# Mutations in a minibinder directed at a clostridial DUF3795 protein

The target was a DUF3795 domain-containing protein from Clostridia, possibly represented here by a single domain.

Target sequence: MENYCGANCENCGIKENCKGCTATCGSPFGGRCVAAEYIKVGGRKGYEDFKAKLLEEINKLLKAEGLGKAEELCELAGSFINLEYTMPSGEKVKLLNDKNIYLGTQIEFADMGVCYGVAADASFILISSYSVDGSEPEIVLYKRR

Starting minibinder: GPPPWYPVAVIPSAEVTRRLMNGEGASENLSEVEDAVVVLSDDPDVTLEEMRALARELRAELRRRR

Predicted starting complex, target first:
């Protein structure tokens, strides 16, 4: 029995909803999983190399904004973080896909009195931030050129 | 080298931010989120600061129209 995702299942925050990579051909929630995609192509080493590079790039963005430094990226289910947003036009959108698995962080305290969090994959980085008193909330979405 | 990351959206909403970062229910409706402004760009030459400035102006305009 193989597992493409590469996460330690005992430490995985989504393990109770996961149907397993082997049984689902790398789509344990029916969508795209960043871990499965990279592990299928380059194995565990390829995925760890990708995570390290992505973390470095995220930290450049965080430093440019004065938000601090993330120590690691964790696998996050879109269904837990992808809320519906109502645009000023009244149009309803979701920023992410509920069925995907992303890399990211939980809420972190920055040195500058700001809280932040990250969700990302190979094609986008989402950084969410606000001051510790709840002011100045902001989500910034980045794409790879 | 790989291409750089560039900003494509700025969304200044505390409620959306809080829900995304706390992992609260994915299927909850946020239709009551107030003062929601979304600035979008597909131009890599537009800076984050330019997008933020536009977001601030749009929020100020919405508040004046209330």
């Amino acid at each position: 029995m193989e597992n493409y995702c590469g996460a330690n299942c005992e430490n995985c925050g989504i393990k109770e909803n996961c149907k397993g990579c082997t049984a689902t051909c790398g789509s344990p929630f029916g969508g795209r999983c960043v871990a499965a995609e990279y592990i299928k192509v380059g194995g565990r080493k390829g995925y760890e190399d990708f995570k390290a590079k992505l973390l470095e790039e995220i930290n450049k963005l965080l430093k440019a904004e004065g938000l601090g430094k993330a120590e690691e990226l964790c696998e996050l289910a879109g269904s837990f973080i992808n809320l519906e947003y109502t645009m000023p036009s009244g149009e309803k959108v979701k920023l992410l896909n509920d069925k995907n698995i992303y890399l990211g962080t939980q809420i972190e305290f920055a040195d500058m009195g700001v809280c932040y969090g990250v969700a990302a994959d190979a094609s986008f980085i989402l950084i969410s931030s606000y001051s510790v008193d709840g002011s100045e909330p902001e989500i910034v979405l980045y794409k790879r050129r | 080298g790989p291409p750089p990351w560039y900003p494509v959206a700025v969304i200044p909403s505390a409620e959306v931010t809080r829900r995304l970062m706390n992992g609260e229910g994915a299927s909850e409706n946020l239709s009551e989120v107030e003062d929601a402004v979304v600035v979008l760009s597909d131009d890599p030459d537009v800076t984050l600061e330019e997008m933020r400035a536009l977001a601030r102006e749009l929020r100020a305009e919405l508040r004046r129209r209330r």

The site centered on the target strand running from Glu138 to Arg144, which paired with the binder's first strand. Around it lay the target's helical residues Glu57 and Glu65, a hydrophobic patch including Phe124 and Ile125, and the stretch from Ser79 to Thr86.

All structures and binding effects described here were computed, and none has been tested experimentally. Each mutant was made from, and compared with, the best design up to that point, termed the working design.

## Trp5 to Ser and Val16 to Leu

Trp5 to Ser with Val16 to Leu gave far weaker predicted binding than the starting design. No reliable complex emerged. In the first strand, Trp5 had hydrogen-bonded to target Glu57 and nestled among Phe124, Ile125 and Tyr142, while helical Val16 had touched target Tyr85 and Ile139. Serine could hardly fill an indole's space, although the two mutations were not separated.

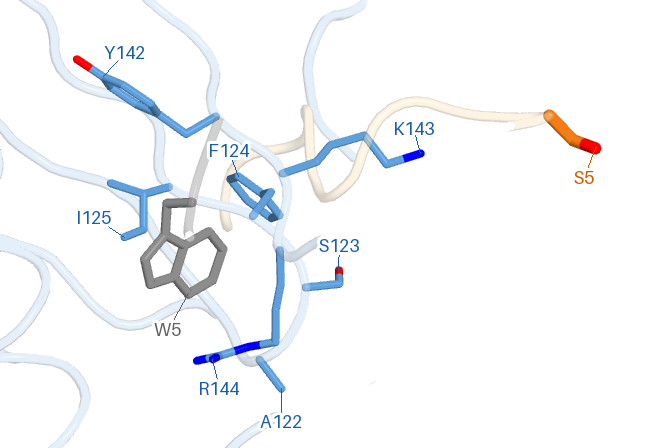
Trp5 to Ser, superposed on the earlier pose near target Phe124, Ile125 and Tyr142, with the old side chain gray, the new one orange and target residues blue. These views use one predicted model apiece and draw its polar contacts as dashes; the discussion ignores those that don't recur across predictions.

## Glu24 to Gly

In the model, Glu24 to Gly appeared to improve binding. The loop glutamate had only grazed target Phe80, and glycine made no lasting contact. The binder shifted, and its Met21 left target Gly117. The contacts did not explain the gain, though glycine may have let the loop bend more favorably. This mutant became the working design.

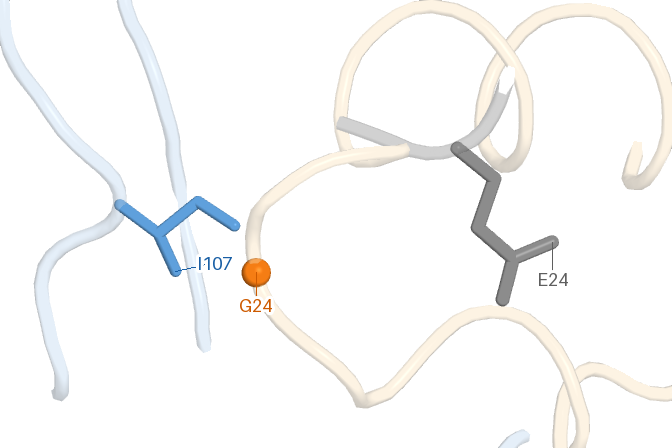
Glu24 to Gly near target Ile107, with the old binder superposed on the new pose.

## Ala14 to Glu and Glu15 to Tyr

With Ala14 changed to Glu and Glu15 to Tyr, the complex was predicted to form less readily. In the first helix, position 14 still just brushed target Pro137, and position 15 remained uninvolved. The binder moved and its Ser13 gained a backbone hydrogen bond to that proline, leaving the decline unexplained.

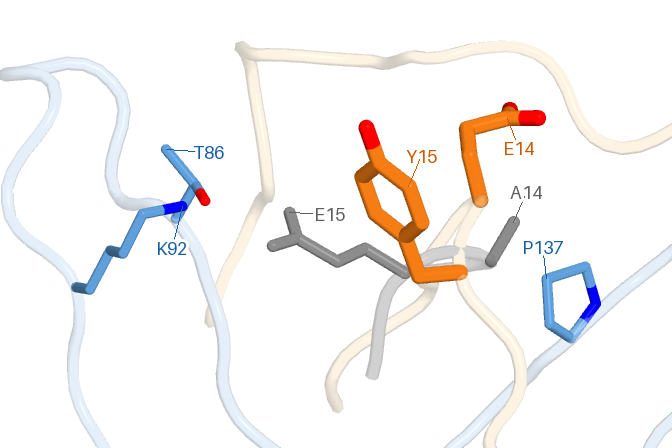
Ala14 to Glu and Glu15 to Tyr, with target Thr86, Lys92 and Pro137.

## Ile11 to Val and Thr17 to Val

Ile11 to Val with Thr17 to Val was computed to bind more weakly than the working design. As the pose shifted, strand residue 11 kept its backbone bond to target Ile139 and its contact with Tyr85 but lost Leu95. Helical Val17 retained target Tyr130 and added Pro137. Shortening residue 11 may have cost more than this added packing supplied.

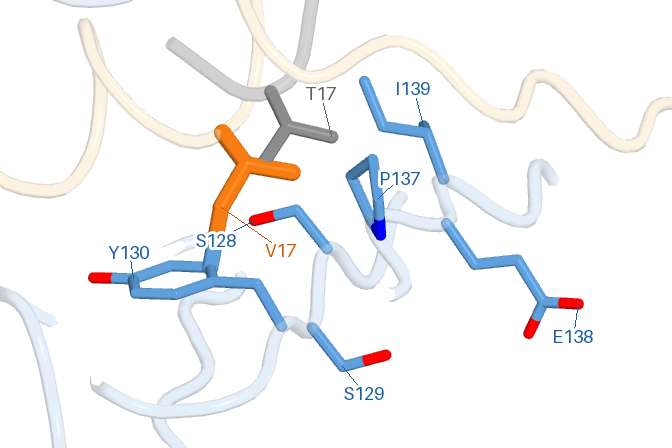
Thr17 to Val beside target Tyr130, Pro137 and Ile139.

## Pro4 to Asn, Pro12 to Asp, Thr17 to Phe and Asn29 to Asp

Together, Pro4 to Asn, Pro12 to Asp, Thr17 to Phe and Asn29 to Asp appeared to make a better binder in the model. Asn4 turned proline's packing against target Glu57 into a hydrogen bond and kept the backbone bond to Arg145. Phe17 lay against target Tyr130, as threonine had. Asp12 scarcely reached the target, and Asp29 made no persistent contact. No single mutation could be credited, and all four were carried forward.

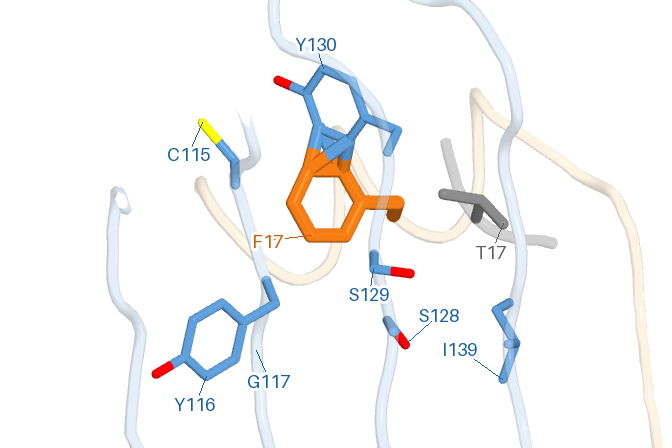
Thr17 to Phe among target Cys115, Tyr130 and Ile139.

## Phe17 to Leu

After Phe17 to Leu, the complex was expected to form about as readily as before. In a shifted pose, leucine kept target Tyr130 and also met Pro137 and Ile139. An aromatic ring thus seemed unnecessary on this hydrophobic surface. The working design retained Phe17.

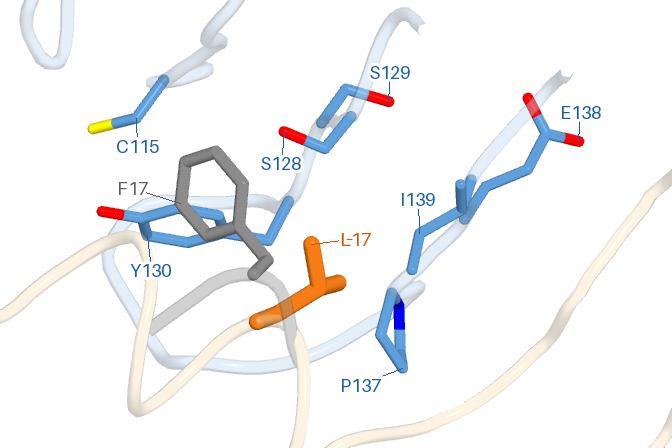
Phe17 to Leu beside target Tyr130, Pro137 and Ile139.

## Pro3 to Trp, Val16 to Met, Ala36 to Leu and Leu48 to Val

Combining Pro3 to Trp, Val16 to Met, Ala36 to Leu and Leu48 to Val greatly weakened predicted binding. Trp3 exchanged a backbone bond to target Arg145 for packing on Lys60 and Leu61, and Met16 lost valine's contact with target Ile139. Leu36 reached target Met87, while Val48 stayed on Val140. The binder moved, separating its Pro2 from target Arg145 and its Ile11 from Tyr85. The larger side chains may have displaced it.

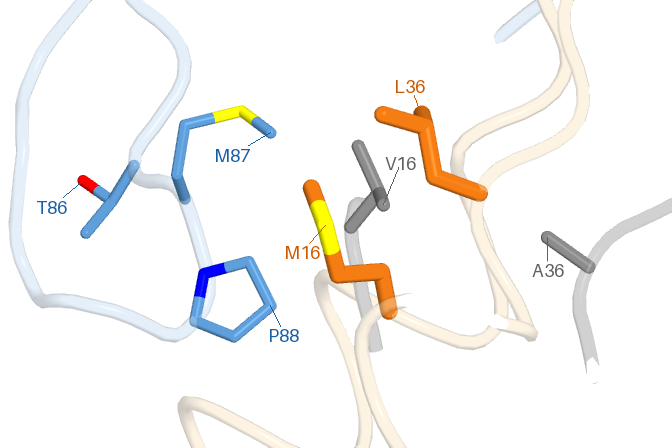
Val16 to Met and Ala36 to Leu with target Thr86, Met87 and Pro88, the old binder superposed on the new pose.

## Asp12 to Glu

Asp12 to Glu appeared to leave the modeled binder worse at engaging its target. At the end of the first strand, aspartate had only skimmed target Pro137. The longer glutamate brought the same negative charge close to target Glu138, suggesting repulsion that the shorter acid had avoided.

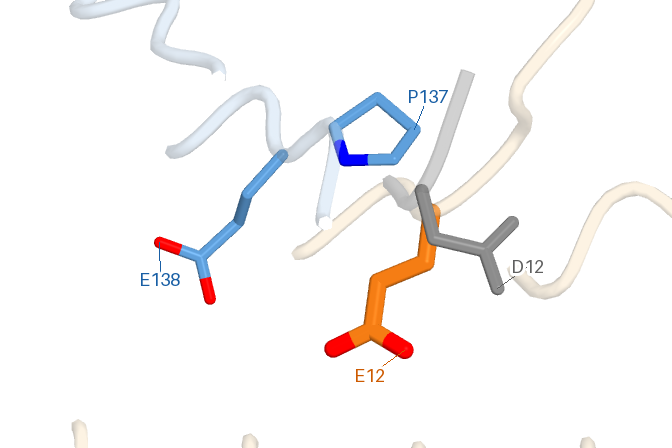
Asp12 to Glu beside target Pro137 and Glu138.

## Pro3 to Ser, Val10 to Leu, Val16 to Ile and Leu48 to Arg

With Pro3 changed to Ser, Val10 to Leu, Val16 to Ile and Leu48 to Arg, the complex was predicted to form far less readily. Ser3 preserved the backbone bond to target Arg145, Leu10 added packing on Val140, and Arg48, in the second helix, formed salt bridges with target Glu65 and Glu138. However, Ile16 left target Ile139, the pose changed, and both Asn4 and Trp5 lost their hydrogen bonds to target Glu57. These losses apparently outweighed the new charge pairing.

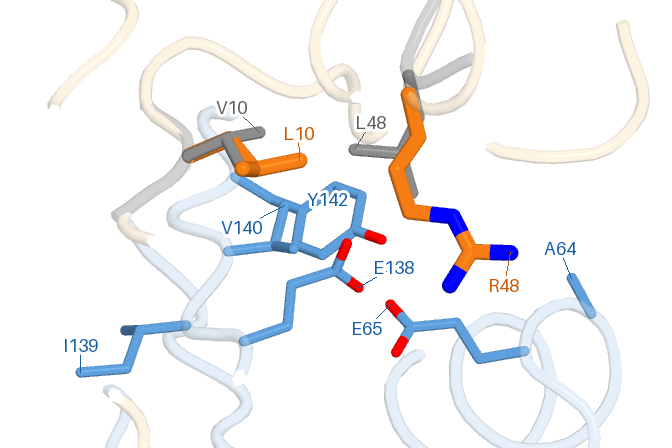
Leu48 to Arg and Val10 to Leu around target Glu65, Glu138 and Val140.

## Pro3 to Ser and Glu28 to Ile

Pro3 to Ser with Glu28 to Ile gave stronger predicted binding than the working design. Ser3 again held target Arg145 through the backbone. Whereas Glu28 had made no stable contact, Ile28 packed against target Leu83 and formed backbone hydrogen bonds with Asn82 and Glu84. Binder Ser27 also bonded to target Glu84, although Asp29 came near that like charge, and binder Ile11 traded target Tyr85 for Ile139.

Isoleucine favors an extended backbone and may have helped the loop lie along the target, but it was not tested alone. Both mutations entered the working design.

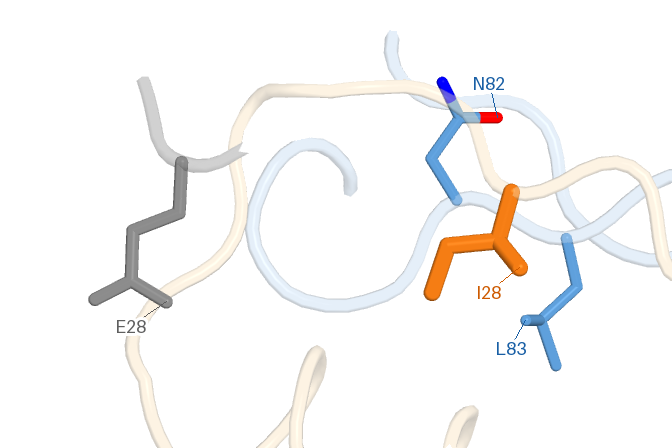
Glu28 to Ile beside target Asn82 and Leu83, with the old binder superposed on the new pose.

## Ala26 to Val, Ile28 to Val, Glu34 to Asp and Leu48 to Arg

In the model, Ala26 to Val, Ile28 to Val, Glu34 to Asp and Leu48 to Arg together appeared to impair binding. Val28 reproduced isoleucine's contacts, and loop positions 26 and 34 remained marginal. Arg48 stayed on target Val140 and paired with Glu65, while binder Asp29 lost its hydrogen bond to the target's Thr86 backbone. The cause was unclear, but an added salt bridge had again brought no net benefit.

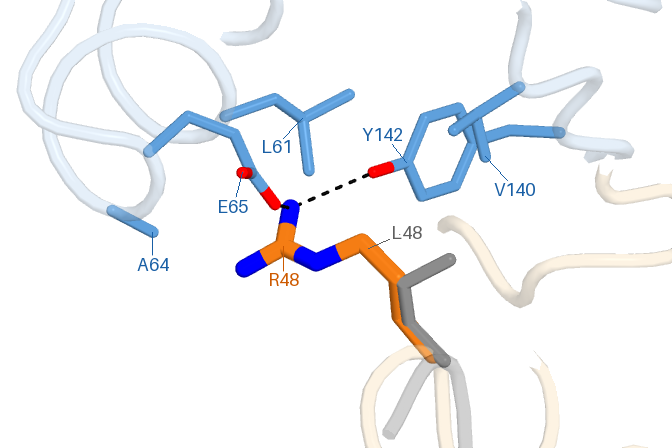
Leu48 to Arg near target Leu61, Glu65 and Val140.

## Asn4 to Arg, Tyr6 to Phe, Ala9 to Pro and Val10 to Phe

Changing Asn4 to Arg, Tyr6 to Phe, Ala9 to Pro and Val10 to Phe was predicted to make complex formation much less favorable. The model found no dependable arrangement. Binder residues 4, 6 and 9 had made backbone bonds to target Arg145, Lys143 and Leu141, respectively, and Val10 had rested on Glu138. Proline lacks an amide hydrogen and could have broken the strand pairing, though the other mutations may have contributed.

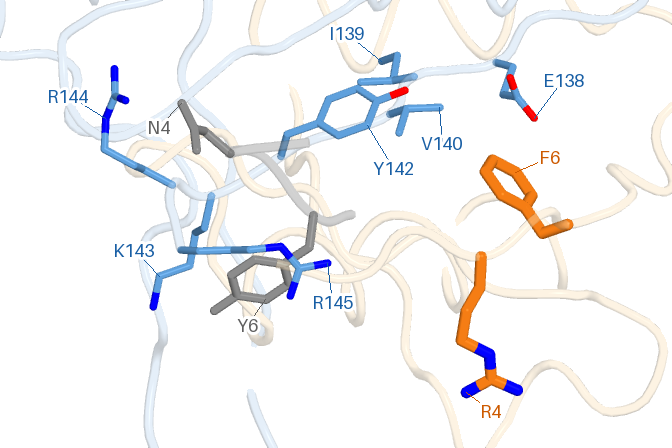
Tyr6 to Phe and Asn4 to Arg, superposed on the earlier pose beside target Lys143, Arg144 and Arg145.

## Trp5 to Ala

Trp5 to Ala bound more weakly than the working design in the prediction. Alanine kept target Tyr142 and Arg144 and bonded to Glu57 through its backbone, but lost Leu61, Ser123, Phe124, Ile125 and Lys143. Binder residues 3, 6 and 8 also lost contacts. This isolated mutation suggested that the indole both filled a pocket and steadied the strand, consistent with the earlier serine mutant.

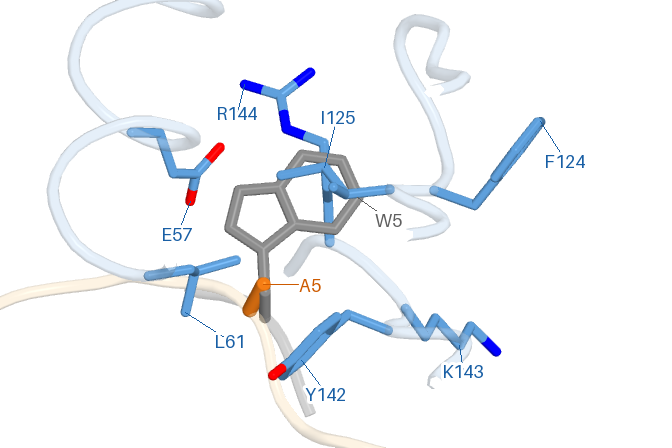
Trp5 to Ala among target Glu57, Leu61, Phe124, Ile125 and Tyr142.

## Leu30 to Glu and Arg52 to Asn

Leu30 to Glu with Arg52 to Asn appeared to leave the modeled binder far worse at binding. No complex could be placed with confidence. Loop residue Leu30 had shared a backbone bond with target Glu84, and helical Arg52 had formed salt bridges with target Glu65 and Glu138. Adding an acid beside the first site and removing a positive charge from the second could each have been costly.

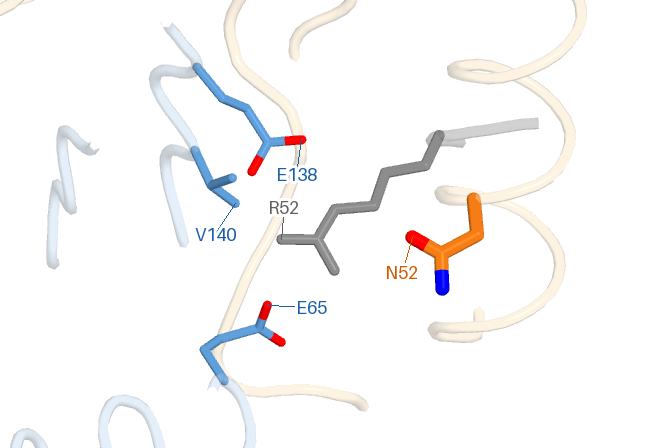
Arg52 to Asn, superposed on the earlier pose near target Glu65, Glu138 and Val140.

## Tyr6 to Glu and Arg52 to Gln

With Tyr6 changed to Glu and Arg52 to Gln, the complex was expected to form less readily. Glu6 kept the backbone bond to target Lys143 but lost the ring's packing along Lys143, Arg144 and Arg145, and gained no salt bridge despite these basic neighbors. Gln52 hydrogen-bonded to target Glu138 in place of arginine's salt bridges. Either loss could have explained the result.

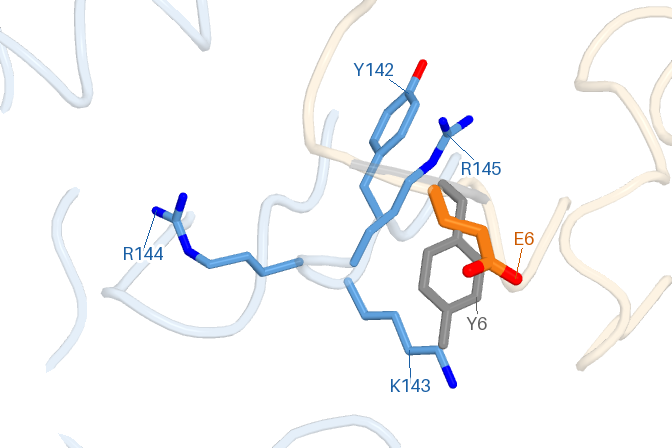
Tyr6 to Glu beside target Lys143, Arg144 and Arg145.

## Tyr6 to Phe

Tyr6 to Phe was about equivalent to the working design in predicted binding. Phenylalanine preserved the backbone bond and the packing along target Lys143 to Arg145. The hydroxyl therefore seemed dispensable, and this mutation was probably not what had disrupted the mutant containing Pro9. Tyr6 was kept.

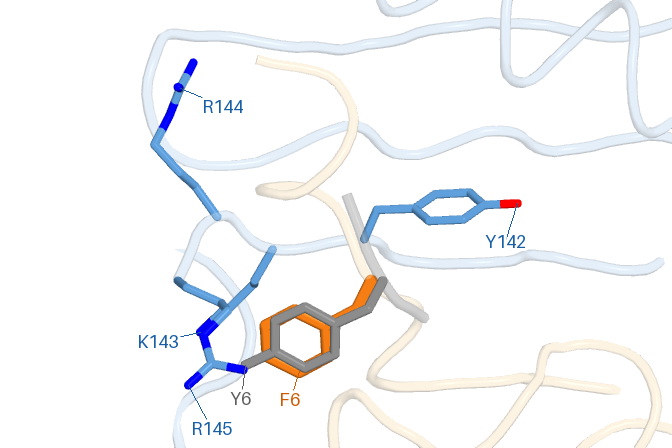
Tyr6 to Phe against target Lys143, Arg144 and Arg145.

## Ala9 to Gly

In the model, Ala9 to Gly left binding essentially unchanged. Both residues made the backbone bond to target Leu141, implying that this strand position contributed through its main chain, which glycine preserves and proline alters. Ala9 was retained.

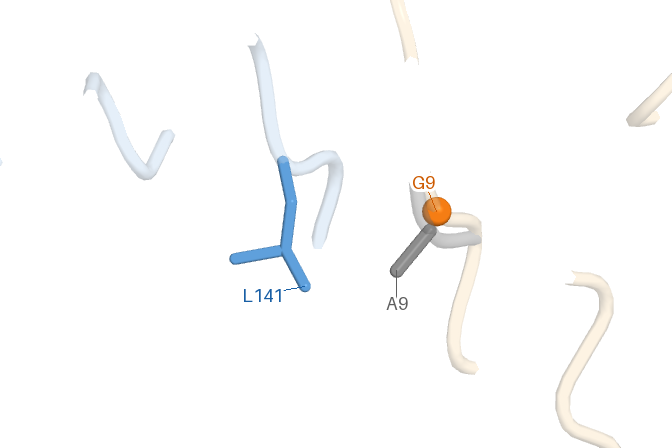
Ala9 to Gly opposite target Leu141.

## Leu40 to Glu

After Leu40 to Glu, the complex was predicted to form less readily. In the second strand, leucine had packed against target Tyr85, which glutamate hardly reached. Binder Ser31 also left that ring, and Asp29 lost its bond to the target's Thr86 backbone. A nonpolar side chain here probably supported the neighboring loop as well as covering the tyrosine.

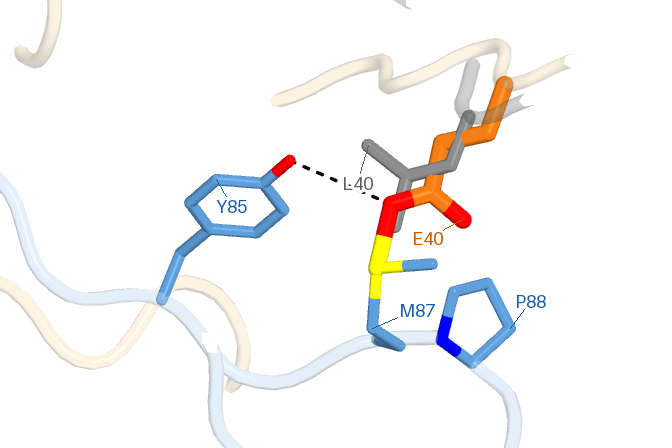
Leu40 to Glu near target Tyr85, Met87 and Pro88.

## The resulting design

The best design carried Pro3 to Ser, Pro4 to Asn, Pro12 to Asp, Thr17 to Phe, Glu24 to Gly, Glu28 to Ile and Asn29 to Asp. It was predicted to bind far better than the starting design, with a confidently modeled interface.

Final sequence: GPSNWYPVAVIDSAEVFRRLMNGGGASIDLSEVEDAVVVLSDDPDVTLEEMRALARELRAELRRRR

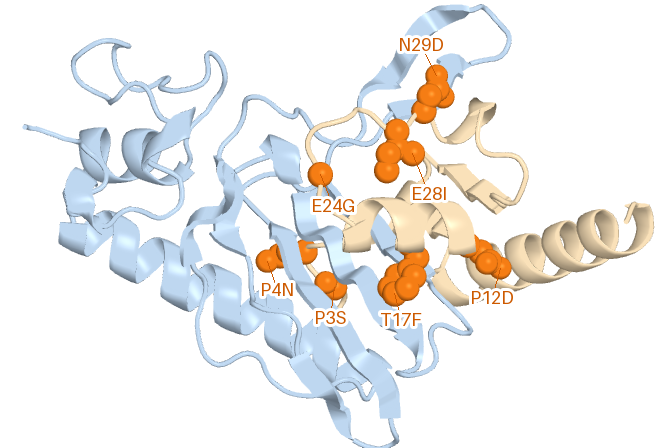
The final complex, with the target pale blue, the binder pale orange and side chains differing from the start as orange spheres.

## What the target favored

The predictions favored a binder strand paired with target Ile139 to Arg145, with a large aromatic residue at binder position 5 filling the pocket around target Leu61, Phe124 and Ile125. Position 6 accepted tyrosine or phenylalanine, and position 9 alanine or glycine. Position 17 suited phenylalanine or leucine against target Tyr130.

A second contact region along target Asn82 to Thr86 benefited, in the predictions, from glycine at binder position 24 and leucine at 40. Isoleucine at 28 and arginine at 52, the latter facing target Glu65 and Glu138, were also favored, though neither was tested alone.

The clearest changes to avoid were shrinking binder residue 5 and placing glutamate at 12 or 40. Proline at 9, glutamate at 6 or 30, arginine at 48 and replacements of Val16 occurred only in combinations with weaker predicted binding, so their individual costs remained uncertain.